# Designing an antibody Fv against ribosome hibernation promoting factor

The target is ribosome hibernation promoting factor from Candidatus Kryptonia.

Target sequence: MAVRITGHHVEMTEQIKNYIEKEVTRLDKFFNGIIDVEVILRQDTKHNHLKEVGIMVKVYEHKLTAKATDQDILKAFDKSLTKVEKQLIKFKDKLKSHR

Starting Fv, numbered sequentially along each chain: VH: QVQLVQSGAEVKKPGSSVKVSCKASGGTLSDYAIGWVRQAPGQGLEWMGVIDLLRGIEDYPQRFQGRVTITADESTATAYMELRSLRSDDTAVYYCARGLTGGERRRIFGYWGQGTLVTVSS VL: DIQMTQSPSSLSASVGDRVTITCRASDMIFSYLNWYQHKPGEAPKLLIYSADTLQTGVPSRFSGSGSGTDFTLTINNLQPEDFATYYCQQSLNYILSFGGGTKVEIK

Predicted complex (target, then binder):
Amino acid sequence: MAVRITGHHVEMTEQIKNYIEKEVTRLDKFFNGIIDVEVILRQDTKHNHLKEVGIMVKVYEHKLTAKATDQDILKAFDKSLTKVEKQLIKFKDKLKSHR
Amino acid sequence: QVQLVQSGAEVKKPGSSVKVSCKASGGTLSDYAIGWVRQAPGQGLEWMGVIDLLRGIEDYPQRFQGRVTITADESTATAYMELRSLRSDDTAVYYCARGLTGGERRRIFGYWGQGTLVTVSS
Amino acid sequence: DIQMTQSPSSLSASVGDRVTITCRASDMIFSYLNWYQHKPGEAPKLLIYSADTLQTGVPSRFSGSGSGTDFTLTINNLQPEDFATYYCQQSLNYILSFGGGTKVEIK
Repeated sequence: MAVRITGHHVEMTEQIKNYIEKEVTRLDKFFNGIIDVEVILRQDTKHNHLKEVGIMVKVYEHKLTAKATDQDILKAFDKSLTKVEKQLIKFKDKLKSHR
Repeated sequence: QVQLVQSGAEVKKPGSSVKVSCKASGGTLSDYAIGWVRQAPGQGLEWMGVIDLLRGIEDYPQRFQGRVTITADESTATAYMELRSLRSDDTAVYYCARGLTGGERRRIFGYWGQGTLVTVSS
Repeated sequence: DIQMTQSPSSLSASVGDRVTITCRASDMIFSYLNWYQHKPGEAPKLLIYSADTLQTGVPSRFSGSGSGTDFTLTINNLQPEDFATYYCQQSLNYILSFGGGTKVEIK
């Protein structure tokens, strides 16, 4: 699984990158078949006090995406990650019903 | 509502093992992380380890040196903690606990079993 | 493993007092810090999670603050039922750790 983290106009410390990498890497234990994960952190263009985190997960030939906002960048990340985990559960269930 | 019910008190000899059960009523075991905590007399709370079936997690702190195994049986909604090679300083009350839902909150334990006293004496 | 240091180890206070308990992490834990109350003969009770969020059913006289490595639990208007030992706990990862505890004794 490849992980890419990109920040646009947000503070991106090494400690924040390490946390995000560790949390995203654990998705491999959750679902076998993840190819790529991209995490994009940015300042919300509509609300300057909010941060936005988008997560894109490539699974086989499919792409699962989620995003969330919060004043705290890691809370936004945690919310977005939770949304992607829910999509992965639904995707896993769909594969099980076709097998 | 989910309740956690633990097995009863046990008296063990040094060198033996103990396996404490933790049954979740009213829920599915894999929906939550299950952690184990102990408190020896006069001591603070000590983390022993966790199982999170949904995430495929089974983690233990270094201090237990492979003496602890946490398992789960989804068919009976029961988690187990086995502590091997018991010593007298393993005398403690052992708790199971259930994590909250939602990503990182799975590592936050909001619901607890009643505790199981394990006494290790010769 | 991340070590958590609590201060003080014990304190005595009167009903109605404000008490403050501090907790320091050996490494950066951001806001992944929780507070528990533990009374003899009872299971631990979650009070605060994510540094400052009250668990459902916990009185508003309890509050938490801090981020990074330094955290504080505050009990306002101390009540007789608040006699207990309080623990901080980091939950940055699945290898959790507790502070040594702070015993609050009511005069």

All structures and binding effects described here come from computation rather than experiment.

## Round 1: VH G103→A + VH R107→E

Both positions lie in CDR-H3. G103 grazes target T82 and E85, while R107 hydrogen-bonds to target Y19 and forms a salt bridge with E23, close to the like-charged R26.

Predicted affinity falls, so the starting design remains the baseline. A103 makes a backbone hydrogen bond to T82, but E107 has no stable partner. The pose shifts, VH R106 takes over Y19 and E23, and VH L54 loses target F30. Placing an acid near E23 is a plausible cause.

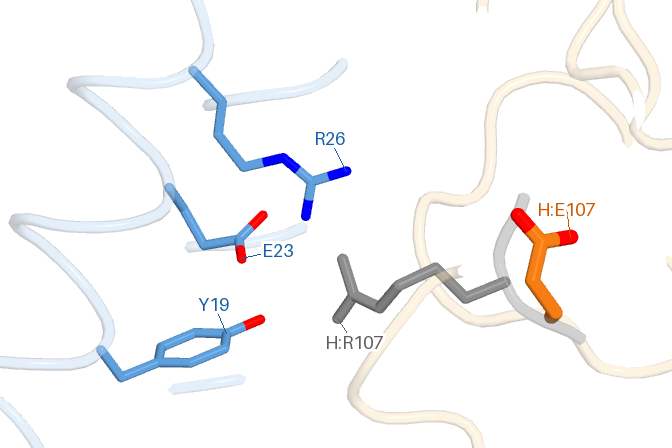
VH R107→E beside target Y19, E23 and R26, with the old side chain gray, the new one orange and the target's residues blue. Each close-up shows one of several predicted models, with close polar atoms joined by dashes; the discussion ignores those that don't recur across predictions.

## Round 2: VL M28→F + VL F30→R

In CDR-L1, M28 rests against target Q15, and F30 covers target Q15, I16 and L74.

The variant is expected to be a much weaker binder, and the model cannot place it reliably. A charged arginine probably suits the nonpolar I16 and L74 poorly, although F28 may contribute.

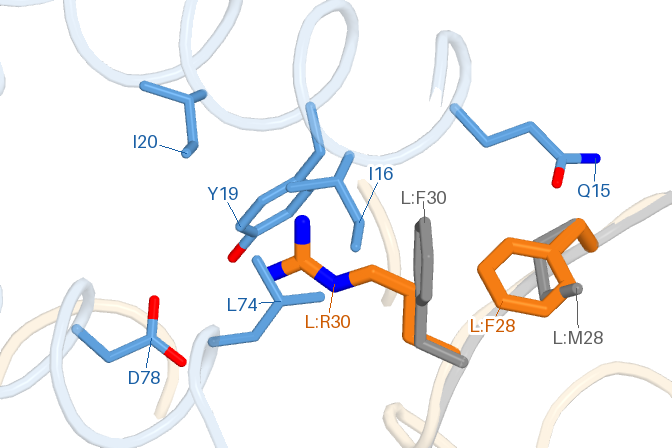
VL M28→F + VL F30→R, laid onto the baseline pose near target Q15, I16, Y19 and L74.

## Round 3: VH G103→Q + VL M28→I

These mutations replace the glycine skimming target T82 and E85 and the methionine lying against Q15.

The pair is predicted to be damaging. Q103 hydrogen-bonds to target E23, contacts D78 and L81, and binds T82 through its backbone. However, I28 loses Q15, and VL Y32 stops packing against Y19. Those losses may outweigh the glutamine's gains.

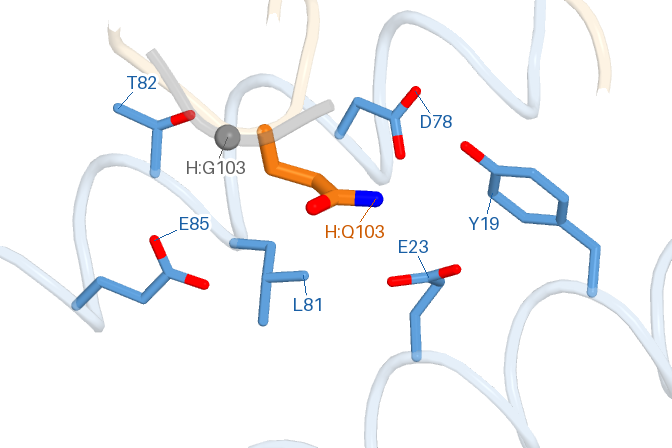
VH G103→Q with target Y19, E23, D78, L81, T82 and E85.

## Round 4: VH L53→R + VH E104→P

L53, in CDR-H2, has no lasting target contact. E104, in CDR-H3, presses against target D78, bringing two negative charges together.

Predicted affinity rises, and this variant becomes the baseline. P104 lies along the target helix at D78, K79 and T82, while R53 remains out of contact. VH R106 gains salt bridges to E23 and D78, and VH I57 settles against R26. Removing the acid likely relieves repulsion and lets R106 approach, and proline may stiffen the loop. Neither mutation is tested alone.

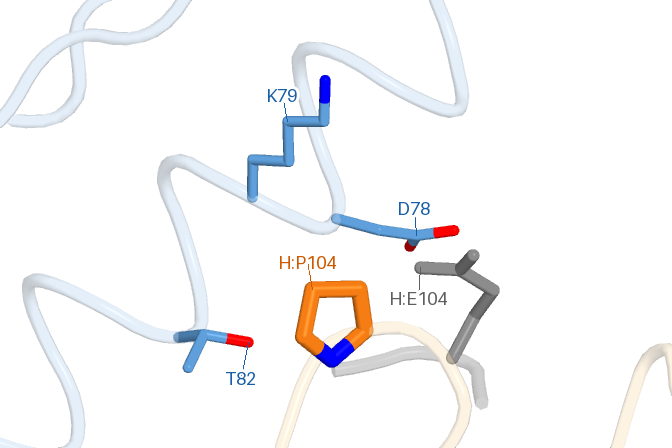
VH E104→P at target D78, K79 and T82, with the old binder laid onto the new pose.

## Round 5: VH R106→L + VL Y32→L

R106 bridges target E23 and D78. Y32, in CDR-L1, hydrogen-bonds to target Y19 and D78 and sits against Y19 and L74.

This design is expected to be a far weaker binder. L106 finds no steady partner, and L32 keeps only nonpolar contact with Y19. The pose moves, bringing VL S31 to target D72 and K75 but taking VH P104 off K79 and T82. The likely cost is that leucine supplies neither salt bridges nor side-chain hydrogen bonds.

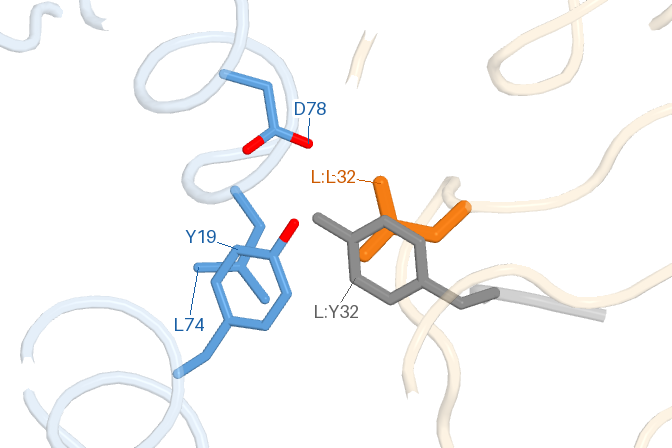
VL Y32→L beside target Y19, L74 and D78.

## Round 6: VL Y32→I + VL N93→H

Y32 ties together target Y19, L74 and D78, whereas N93, in CDR-L3, only brushes R26.

Predicted affinity drops sharply, and no dependable pose emerges. Like leucine, isoleucine lacks the tyrosine's ring and hydroxyl, which may explain the loss. The histidine's share is unknown.

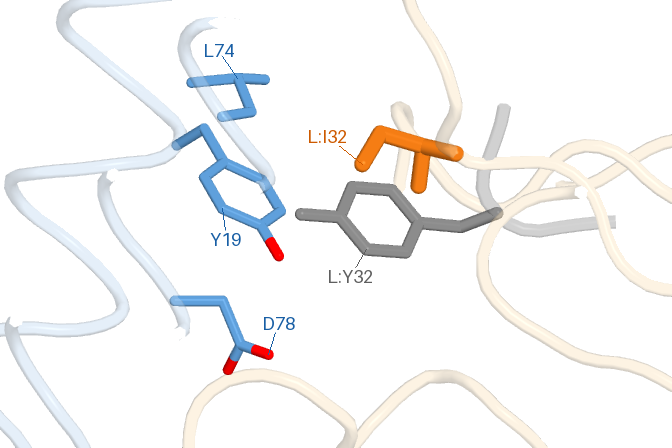
VL Y32→I near target Y19, L74 and D78.

## Round 7: VL L92→T + VL Y94→P

In CDR-L3, L92 leans on target Y19, and Y94 lies against target R26.

The combination is predicted to be severely damaging, leaving the binding position uncertain. Threonine offers less nonpolar surface, and proline removes an aromatic ring while constraining the backbone. Either could undermine this loop's fit.

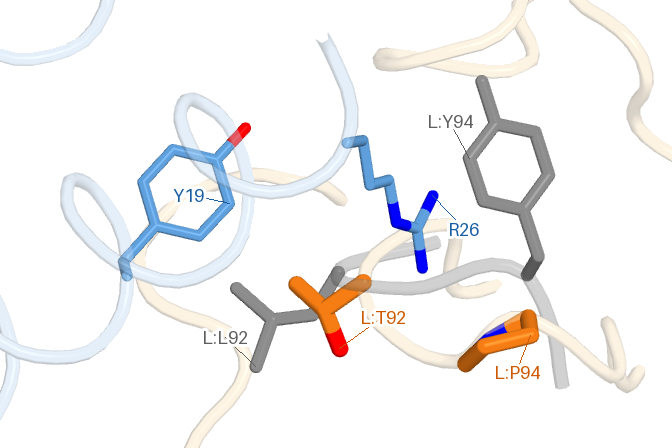
VL L92→T + VL Y94→P with target Y19 and R26.

## Round 8: VH R55→K + VL F30→E

R55, in CDR-H2, contacts target F30 and E85 and forms a salt bridge with the latter. VL F30 covers target Q15, I16 and L74.

Predicted affinity falls steeply, with no trustworthy pose. Lysine preserves the charge, so suspicion falls more on the glutamate facing a nonpolar patch, although losing arginine's flat guanidinium group could also matter.

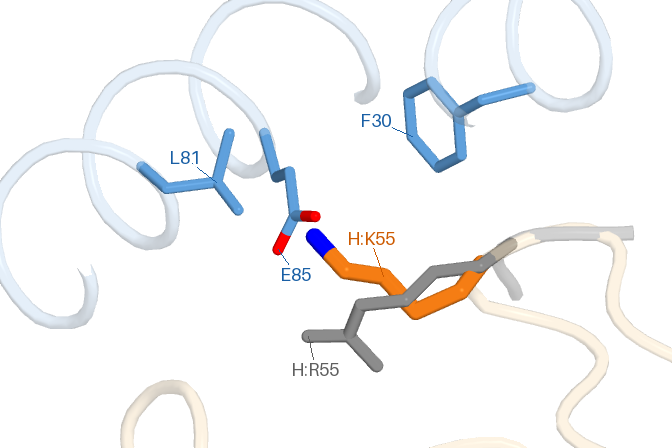
VH R55→K, laid onto the baseline pose near target F30, L81 and E85.

## Round 9: VH R106→K + VL L92→Y

R106 pairs with target E23 and D78, and L92 touches target Y19.

The result is expected to be a much weaker binder. Y92 still meets Y19, but K106 holds neither acid, and VH R107 also loses Y19 and E23. Positive charge alone appears insufficient at 106, perhaps because arginine bonds in more directions. The larger Y92 could also disturb the arrangement.

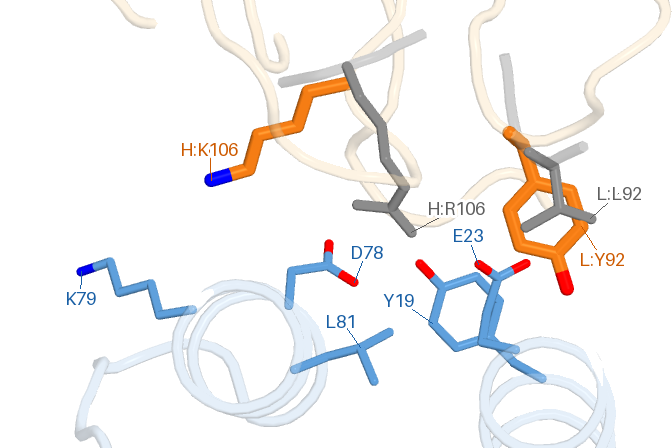
VH R106→K + VL L92→Y with target Y19, E23, D78, K79 and L81.

## Round 10: VH G56→D + VL Y32→L

G56, in CDR-H2, makes only glancing contact with target K29. Y32 engages target Y19, L74 and D78.

These mutations are predicted to be highly damaging, and the model settles on no reliable complex. Losing the tyrosine is again a likely factor, and aspartate may strain a turn that suits glycine.

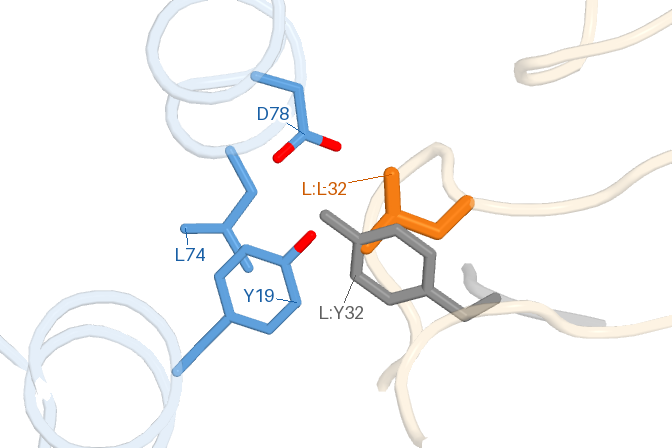
VL Y32→L shown against target Y19, L74 and D78.

## Round 11: VH G99→A + VH R105→Y

Neither of these CDR-H3 residues has a steady contact with the target.

The pair is predicted to be advantageous and is carried into the baseline. A99 and Y105 also stay clear of the target, but neighboring VH R106 gains a hydrogen bond to target Y19. The benefit may be indirect, through a better-organized loop, and cannot be assigned to either mutation.

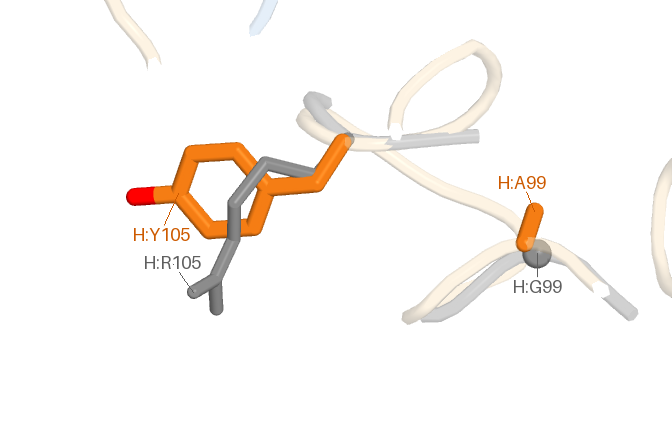
VH G99→A + VH R105→Y, with no target residue close enough to be drawn.

## Round 12: VL F30→Y + VL S31→R

F30 sits on target Q15, I16 and L74, and its CDR-L1 neighbor S31 lightly touches target D72 and K75.

Predicted affinity falls a long way. Y30 keeps the phenylalanine's contacts, while R31 puts a positive charge beside K75. Repulsion is the more visible explanation, though burying the added hydroxyl could also be costly.

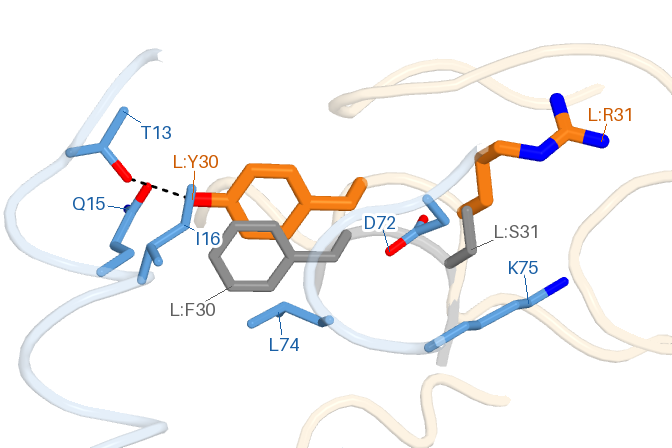
VL F30→Y + VL S31→R with target Q15, I16, D72, L74 and K75.

## Round 13: VH G103→R + VL Y94→F

G103 just reaches target T82, and Y94 rests on target R26.

The variant is expected to be a far weaker binder and cannot be positioned with confidence. Phenylalanine removes only a hydroxyl, whereas arginine adds bulk and charge. Every variant replacing G103 has lost ground, hinting that the loop prefers glycine, but each carries a second mutation.

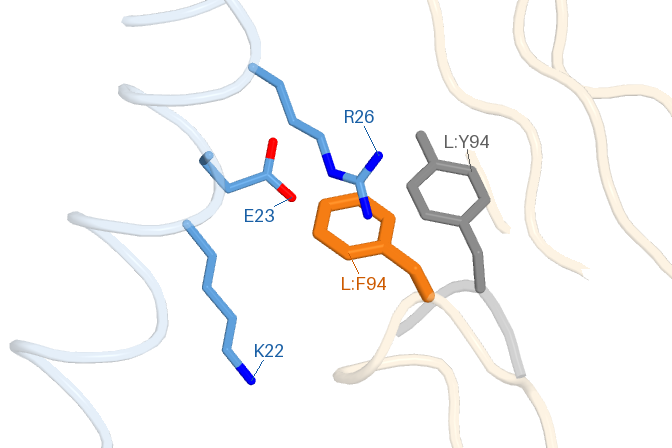
VL Y94→F near target K22, E23 and R26.

## Round 14: VH R106→P + VH I108→T

R106 now binds target Y19, E23 and D78. I108, also in CDR-H3, makes no persistent target contact.

The change is predicted to be strongly damaging. P106 merely rests against D78, T108 remains out of contact, and VH I57 loses target R26. As with leucine and lysine, the arginine's salt bridges vanish, which probably accounts for much of the decline.

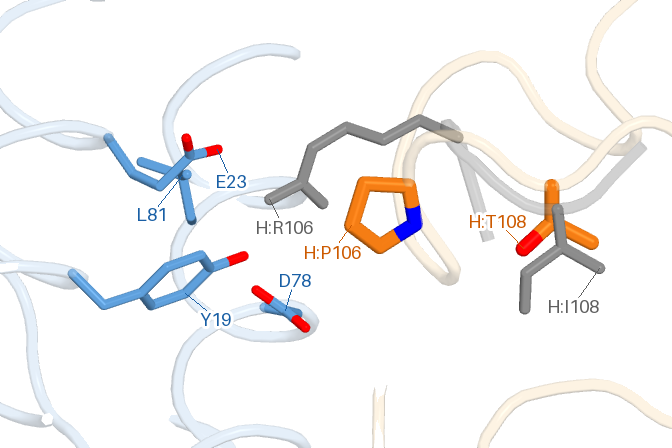
VH R106→P + VH I108→T with target Y19, E23, D78 and L81.

## Round 15: VH L54→K + VH R55→N

Both CDR-H2 residues lie against target F30, and R55 also pairs with target E85.

Predicted affinity declines substantially. K54 only skims F30 and I89, while N55 makes a backbone hydrogen bond involving target R26. That bond seems a poor exchange for the nonpolar contact and salt bridge.

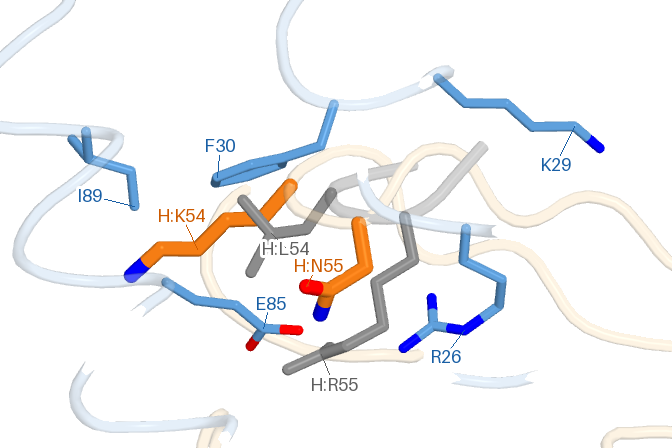
VH L54→K + VH R55→N with target R26, K29, F30, E85 and I89.

## Round 16: VH R55→A + VL Y94→R

R55 holds target F30 and E85, and Y94 flanks target R26.

This variant is expected to be a much weaker binder, with no convincing pose. Alanine cannot form the E85 salt bridge, and R94 would probably face repulsion from R26.

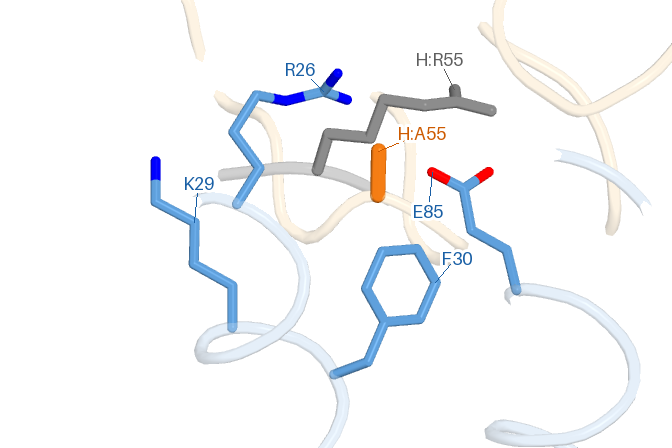
VH R55→A near target R26, K29, F30 and E85.

## Final design

The best design comes from round 11 and carries VH L53→R + VH G99→A + VH E104→P + VH R105→Y. It is expected to be a far stronger binder than the start, and its interface is modelled with confidence.

Final Fv: VH: QVQLVQSGAEVKKPGSSVKVSCKASGGTLSDYAIGWVRQAPGQGLEWMGVIDRLRGIEDYPQRFQGRVTITADESTATAYMELRSLRSDDTAVYYCARALTGGPYRRIFGYWGQGTLVTVSS VL: DIQMTQSPSSLSASVGDRVTITCRASDMIFSYLNWYQHKPGEAPKLLIYSADTLQTGVPSRFSGSGSGTDFTLTINNLQPEDFATYYCQQSLNYILSFGGGTKVEIK

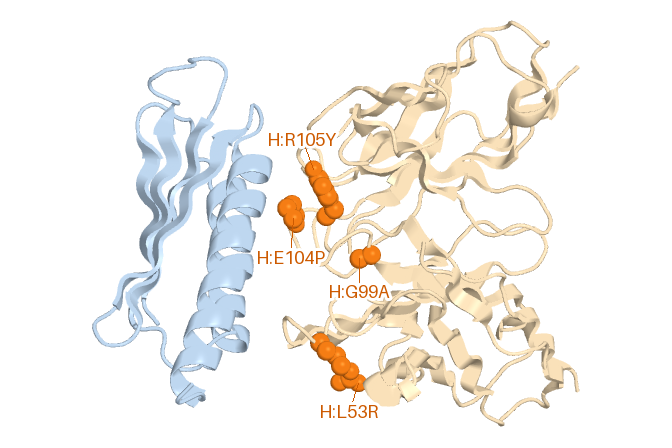
The final complex, with the target pale blue, the binder pale orange and the side chains that differ from the start as orange spheres.

## What this target wants

The predictions favor arginines at VH 106 and 107 and a tyrosine at VL 32, which together engage target Y19, E23 and D78. VL L92 adds nonpolar contact with Y19, and the uncharged VH P104 fits against target K79 and T82.

Around this center, they favor VL M28 at target Q15 and VL F30 over target Q15, I16 and L74. VH L54 and R55 cover target F30, with the arginine also pairing with E85. VH I57 and VL Y94 lie against target R26.

The predictions disfavor acids facing target E23 or D78, bases facing K75 or R26, and charged replacements for VL F30 or VH L54. They also argue against aliphatic residues at VL 32, lysine at VH 106 and side chains at VH 103. Because every round changes two positions, these single-residue preferences remain inferences.